Target, a DUF1508 domain-containing protein (possibly a single domain of it): MGLKRRPIYVSQRENPRGDFWYTVRGGNGENVLTSKMYRERWRAIRAARAFIASIAPAPVTFTYWTGPTPQAERDGRGRGRVEHHTERIR

Starting design, an 85-residue minibinder: SPEERARFEAAFARQAPYMSEESQRIVREAFELQRRDPEEASRQRYRVILDIGGEEQDMIANSSFLVTLLLQHVGKIKMTVTPLQ

The target site includes strand residues such as Ile8, Tyr22 and Val32 through Lys36, and a helical face running from Arg46 to Ser54. Loops contribute Arg5, Arg6, Glu30, Ile55 and Ala56, among others.

All structures and binding outcomes here are computational estimates, and none has been measured. Each variant makes one replacement in the best design so far, called the reference, and is compared with it.

## Variant 1: position 62

Q: The starting design has no reliable predicted pose, so its contacts are unknown. Would changing binder asparagine 62 to lysine, in a loop, be a step backward?

A: No, it is predicted to be a large step forward, and this variant becomes the reference. Lys62 forms a salt bridge with target Glu30, and both rests against target Val32 and shares a backbone hydrogen bond with it. The charge pairing probably helps fix the binder in place.

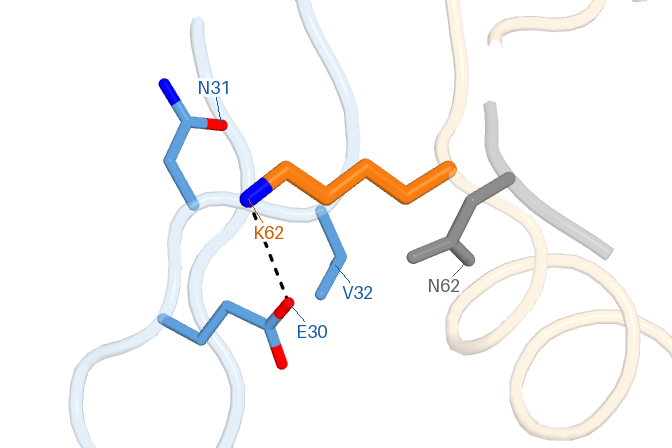
Asparagine 62 to lysine, with the old side chain gray, the new one orange, and target Glu30, Asn31 and Val32 blue. Here and below, any dashes link polar atoms that lie close in one sampled model; the text follows the consensus of the predictions, so the two can differ.

## Variant 2: position 77

Q: Binder loop residue Ile77 only grazes target Ser54. True or false: isoleucine 77 to leucine strengthens binding.

A: False; predicted binding gets much weaker, and no dependable pose remains. The branching of the side chain may matter, but so light a contact does not explain the loss.

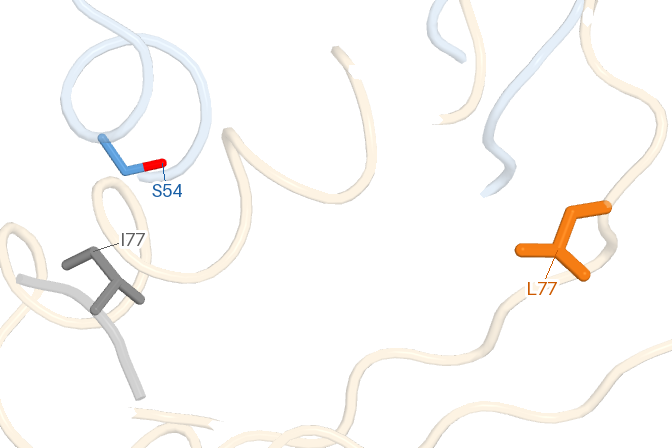
Isoleucine 77 to leucine beside target Ser54, overlaid on the reference pose.

## Variant 3: position 73

Q: Binder loop residue His73 lies against target Ser54 and Ile55 and hydrogen-bonds to the Ser54 backbone. Would histidine 73 to glutamine hurt how the binder sticks?

A: Yes, it is predicted to hurt. The binder shifts, with Gln73 touching target Ile8 and Ile55 and pairing backbones with Ala56. Binder Met59 and Leu66 gain contacts, but Phe65 leaves target Val32, Leu33 and Phe51. That lost hydrophobic packing may outweigh the gains.

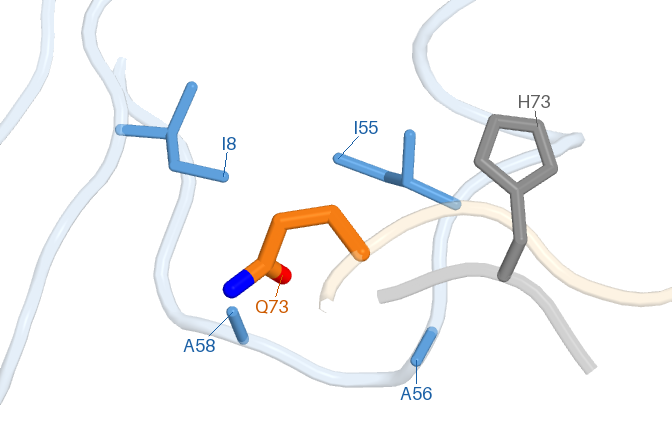
Histidine 73 to glutamine near target Ile8, Ile55 and Ala56, with the old binder overlaid on the new pose.

## Variant 4: position 65

Q: Phe65, in the binder's fourth helix, nestles against target Val32, Leu33 and Phe51. What does phenylalanine 65 to valine do to target engagement?

A: Much weaker engagement is predicted. The pose moves, leaving Val65 against target Glu30 and Val32. Binder Leu50 loses target Phe51, and binder Gln57 loses its hydrogen bonds. Valine is probably too small to span the hydrophobic patch that the ring covers.

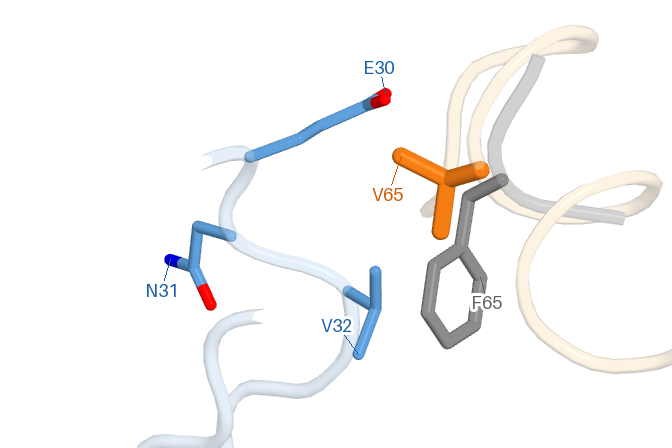
Phenylalanine 65 to valine near target Glu30, Asn31 and Val32, with the old binder overlaid on the new pose.

## Variant 5: position 59

Q: Met59, in the binder's second strand, contacts target Leu33. How would you rate methionine 59 to arginine?

A: Very harmful, by prediction. The binder can no longer be placed with confidence, probably because a charged group is costly to bury against this nonpolar surface.

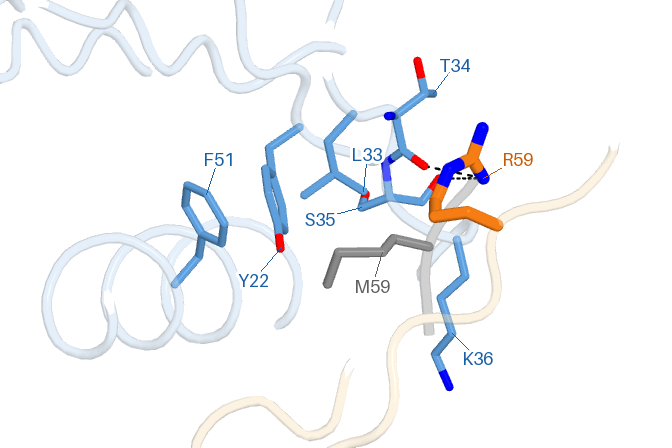
Methionine 59 to arginine among target Tyr22, Leu33, Lys36 and Phe51.

## Variant 6: position 57

Q: Gln57, also in the binder's second strand, touches target Ala47 and hydrogen-bonds to its backbone and to target Tyr22. Would glutamine 57 to isoleucine be a step backward?

A: Yes, modelled binding worsens sharply, with no convincing pose. Isoleucine cannot make the amide's hydrogen bonds, which likely anchor this strand.

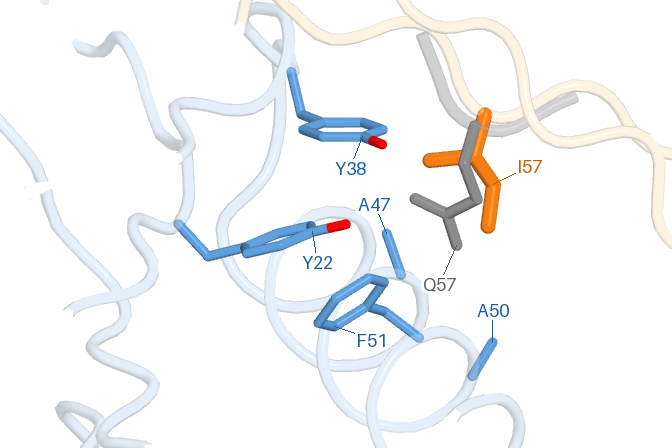
Glutamine 57 to isoleucine near target Tyr22 and Ala47, overlaid on the reference pose.

## Variant 7: position 62

Q: Binder Lys62 pairs with target Glu30 and lies along Val32. True or false: lysine 62 to leucine strengthens binding.

A: False; computed binding gets far weaker, and the pose becomes uncertain. Leucine could in principle suit a neighbouring valine, but it has no charge to offer target Glu30, which is the likely problem.

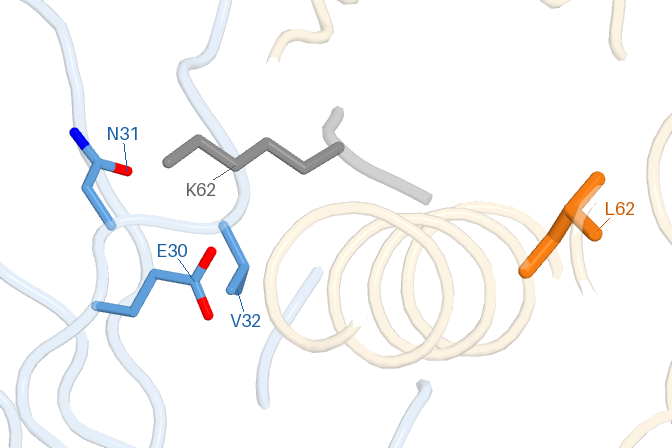
Lysine 62 to leucine near target Glu30 and Val32, overlaid on the reference pose.

## Variant 8: position 62

Q: Binder Lys62 meets target Glu30 and Val32 with a long, unbranched side chain. Would lysine 62 to methionine hurt how the binder sticks?

A: Yes, it is predicted to hurt badly, and no trustworthy pose emerges. Methionine has much of lysine's reach and flexibility, suggesting that shape cannot stand in for the positive charge.

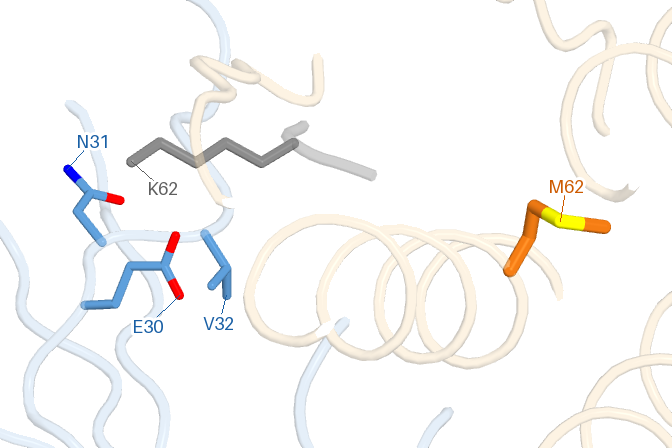
Lysine 62 to methionine near target Glu30 and Val32, overlaid on the reference pose.

## Variant 9: position 50

Q: Leu50, in the binder's first strand, leans on target Phe51. What follows for target engagement from leucine 50 to arginine?

A: Far weaker engagement is expected, with no well-defined placement. As at position 59, a charge probably fits poorly against the target's hydrophobic patch.

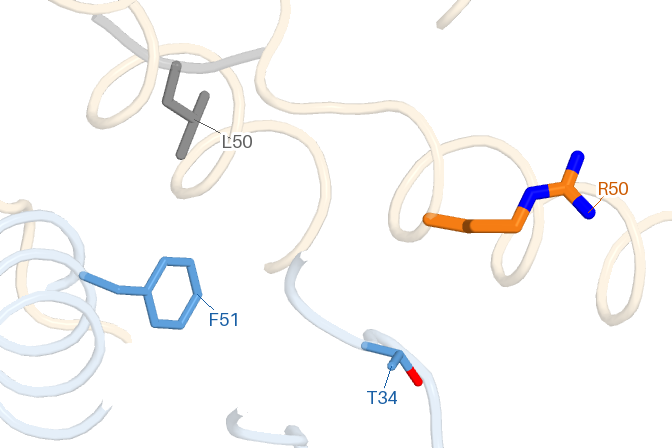
Leucine 50 to arginine near target Thr34 and Phe51, overlaid on the reference pose.

## Variant 10: position 62

Q: The reference still holds target Glu30 and Val32 through its Lys62. How would you rate lysine 62 to tryptophan?

A: Very harmful, the prediction says, and the pose is again unreliable. The large ring cannot form the salt bridge, and its bulk may be an added burden.

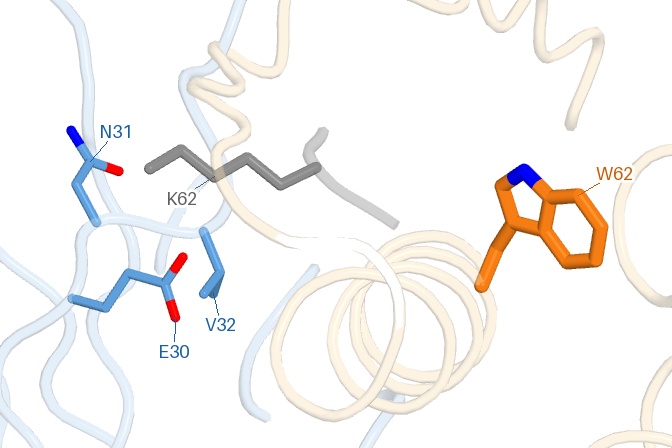
Lysine 62 to tryptophan near target Glu30 and Val32, overlaid on the reference pose.

## Variant 11: position 62

Q: Binder Lys62 bonds to target Glu30 through its side chain and to Val32 through its backbone. Would lysine 62 to glycine be a step backward?

A: Yes, predicted binding worsens greatly. A pose survives, but Gly62 merely brushes target Val32, and binder Gln72 loses its contact with target Ile55. Every uncharged residue tried here fares far worse than lysine, which points to the salt bridge.

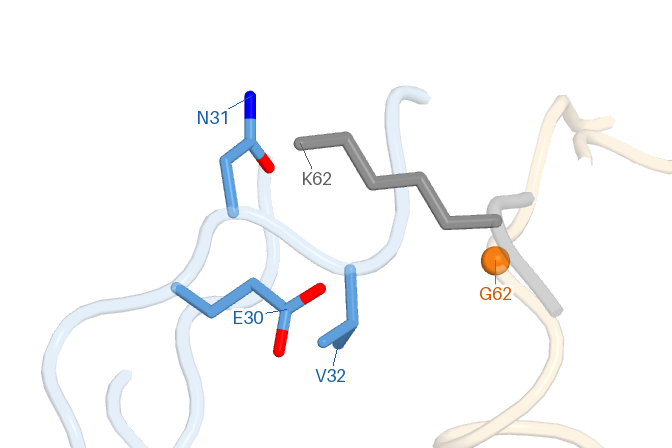
Lysine 62 to glycine beside target Glu30, Asn31 and Val32.

## Variant 12: position 73

Q: Binder His73 touches target Ser54 and Ile55, with a hydrogen bond to the Ser54 backbone. True or false: histidine 73 to leucine strengthens binding.

A: True, predicted binding improves, and the new reference carries both Lys62 and Leu73. Leucine stays against target Ser54, while binder Val74 gains a backbone hydrogen bond with that serine and contacts with target Ile55 and Ala56. Unlike glutamine, leucine may let the loop settle without disturbing the rest of the interface.

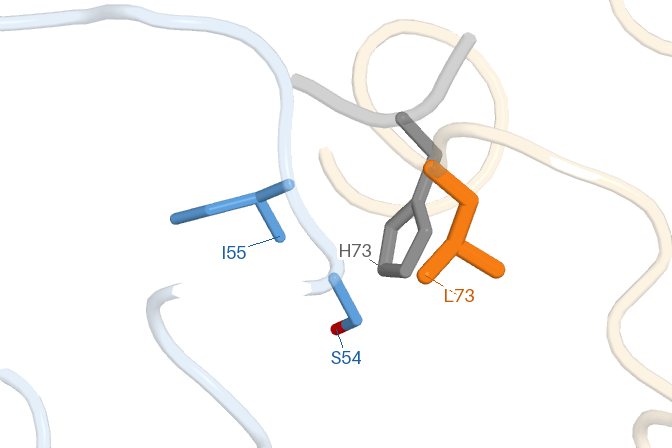
Histidine 73 to leucine beside target Ser54 and Ile55.

## Variant 13: position 3

Q: Glu3, in the binder's first helix, has no lasting target contact. Would glutamate 3 to arginine hurt how the binder sticks?

A: No, no real effect is predicted, and the reference stays. Arg3 only skims target Met1, so the charge reversal is probably too peripheral to matter.

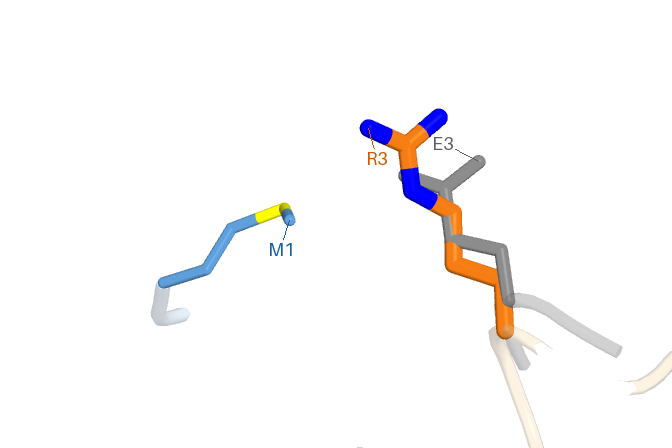
Glutamate 3 to arginine near target Met1.

## Variant 14: position 72

Q: Binder loop residue Gln72 shares a backbone hydrogen bond with target Ala56. What is the consequence of glutamine 72 to asparagine for engagement?

A: Essentially no change is predicted, so Gln72 is retained. Asn72 keeps the bond and also rests against target Ala56. A main-chain interaction plausibly tolerates a shorter side chain.

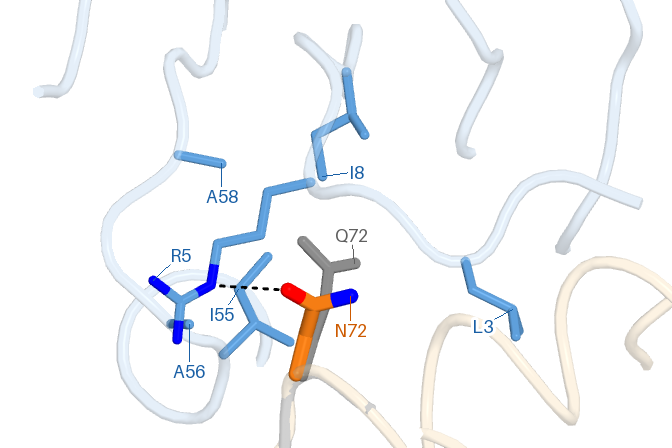
Glutamine 72 to asparagine near target Arg5, Ile55 and Ala56.

## Variant 15: position 60

Q: Ile60, in the binder's second strand, pairs backbones with target Thr34. How would you rate isoleucine 60 to threonine?

A: Neutral, as modelled, and it is not carried forward. Thr60 makes the same hydrogen bond. Both residues are beta-branched and suit strands, which may explain the tolerance.

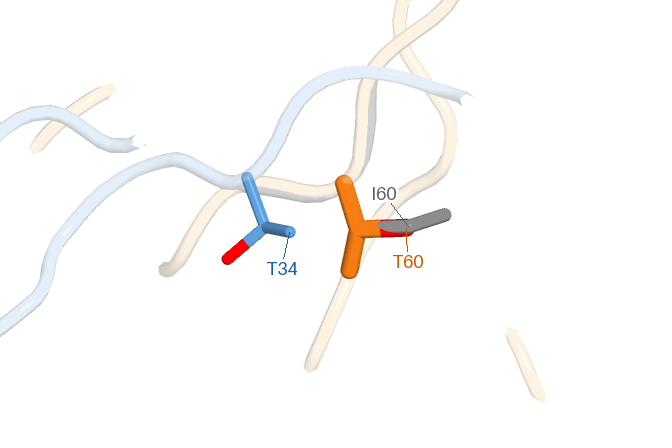
Isoleucine 60 to threonine beside target Thr34.

## Variant 16: position 69

Q: Leu69, in the binder's fourth helix, sits against target Phe51. Would leucine 69 to tyrosine be a step backward?

A: No, a large step forward is predicted, and Tyr69 joins the reference. It contacts target Arg5 and Ile8 and hydrogen-bonds to the Arg6 backbone, while binder Leu70 takes up packing against target Leu33 and Phe51. Binder Leu73 loses its contact with target Ser54, and Val74 its contacts with target Ile55 and Ala56. Reaching a new patch while keeping the hydrophobic one covered apparently outweighs those losses.

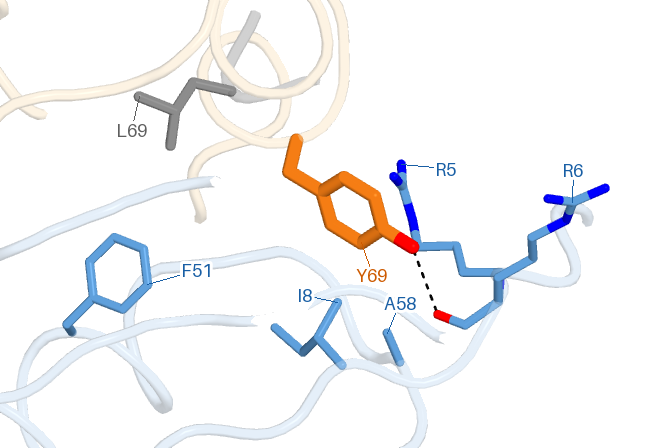
Leucine 69 to tyrosine among target Arg5, Arg6, Ile8 and Phe51.

## Variant 17: position 57

Q: Binder Gln57 still hydrogen-bonds to target Tyr22 and the Ala47 backbone. True or false: glutamine 57 to methionine strengthens binding.

A: False; modelled binding gets much weaker. Met57 touches target Ala47 but makes neither bond. Binder Met59 gains target Ser35, while Tyr69 loses target Arg6 and Ile8, and Leu70 loses target Leu33. Together with the isoleucine variant, this suggests that position 57 needs its polar amide.

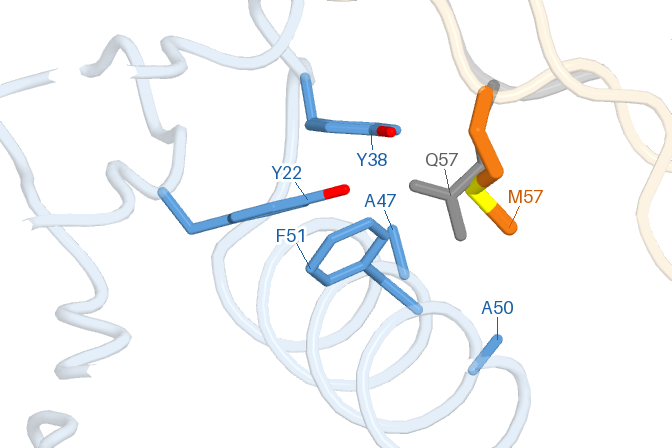
Glutamine 57 to methionine near target Tyr22, Tyr38 and Ala47.

## Variant 18: position 69

Q: Binder Tyr69 contacts target Arg5 and Ile8 and bonds to the Arg6 backbone. Would tyrosine 69 to phenylalanine hurt how the binder sticks?

A: Yes, it is predicted to hurt a great deal. Phe69 finds no stable contact. Binder Lys62 trades packing against target Val32 for contacts with Asn31, while binder Met59 and Phe65 lose target Phe51 and Val24, respectively. Only a hydroxyl is removed, so its hydrogen bond probably holds the ring in position.

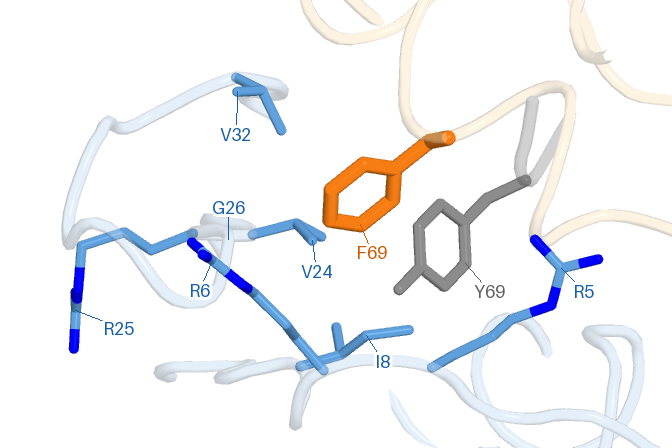
Tyrosine 69 to phenylalanine near target Arg5, Arg6, Ile8 and Val24.

## Variant 19: position 72

Q: In the current reference, binder Gln72 hydrogen-bonds to target Arg5 and pairs backbones with Ala56. What does glutamine 72 to arginine do to engagement?

A: About the same engagement is expected, and the reference stands. Arg72 keeps the backbone bond but drops the one to target Arg5, which therefore seems dispensable.

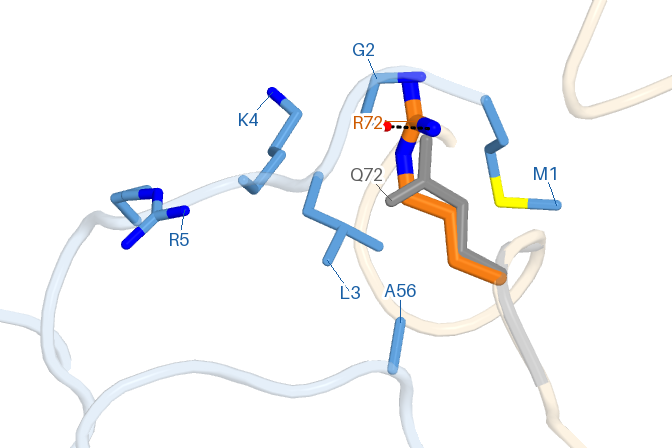
Glutamine 72 to arginine near target Leu3, Arg5 and Ala56.

## The resulting design

The best design overall: SPEERARFEAAFARQAPYMSEESQRIVREAFELQRRDPEEASRQRYRVILDIGGEEQDMIAKSSFLVTYLLQLVGKIKMTVTPLQ

It combines asparagine 62 to lysine, histidine 73 to leucine and leucine 69 to tyrosine. Its interface is confidently modelled, and its predicted binding is far better than that of the starting design.

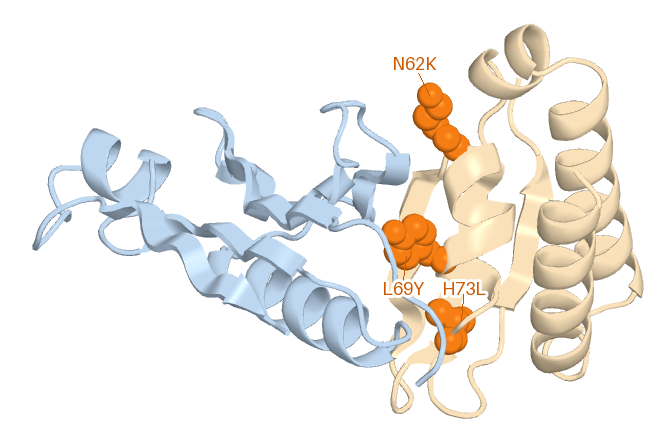
The whole final complex, with the target pale blue, the binder pale orange and the side chains that differ from the start as orange spheres.

## What this target wants

The predictions favor hydrophobic cover for target Leu33 and Phe51, supplied by binder Leu50, Met59, Phe65 and Leu70. Around it they favor specific polar anchors: lysine at 62 for target Glu30, glutamine at 57 for target Tyr22 and the Ala47 backbone, and tyrosine at 69 for the target's Arg6 backbone. Binder Glu55 also forms a salt bridge with target Arg46, though no variant tests it.

Backbone hydrogen bonds join binder positions 58, 60 and 62 to the target strand, and 72 and 74 to target Ala56 and Ser54. Positions 60 and 72 tolerate the replacements tried, as does the outlying position 3. Leucine is preferred at 73, and isoleucine at 77 for reasons the contacts leave unclear.

The predictions argue against arginine at binder position 50 or 59, shrinking Phe65 to valine, glutamine at 73 and leucine at 77. They also disfavor removing the charge at 62, the amide at 57 or the hydroxyl at 69, even when the replacement has a similar shape.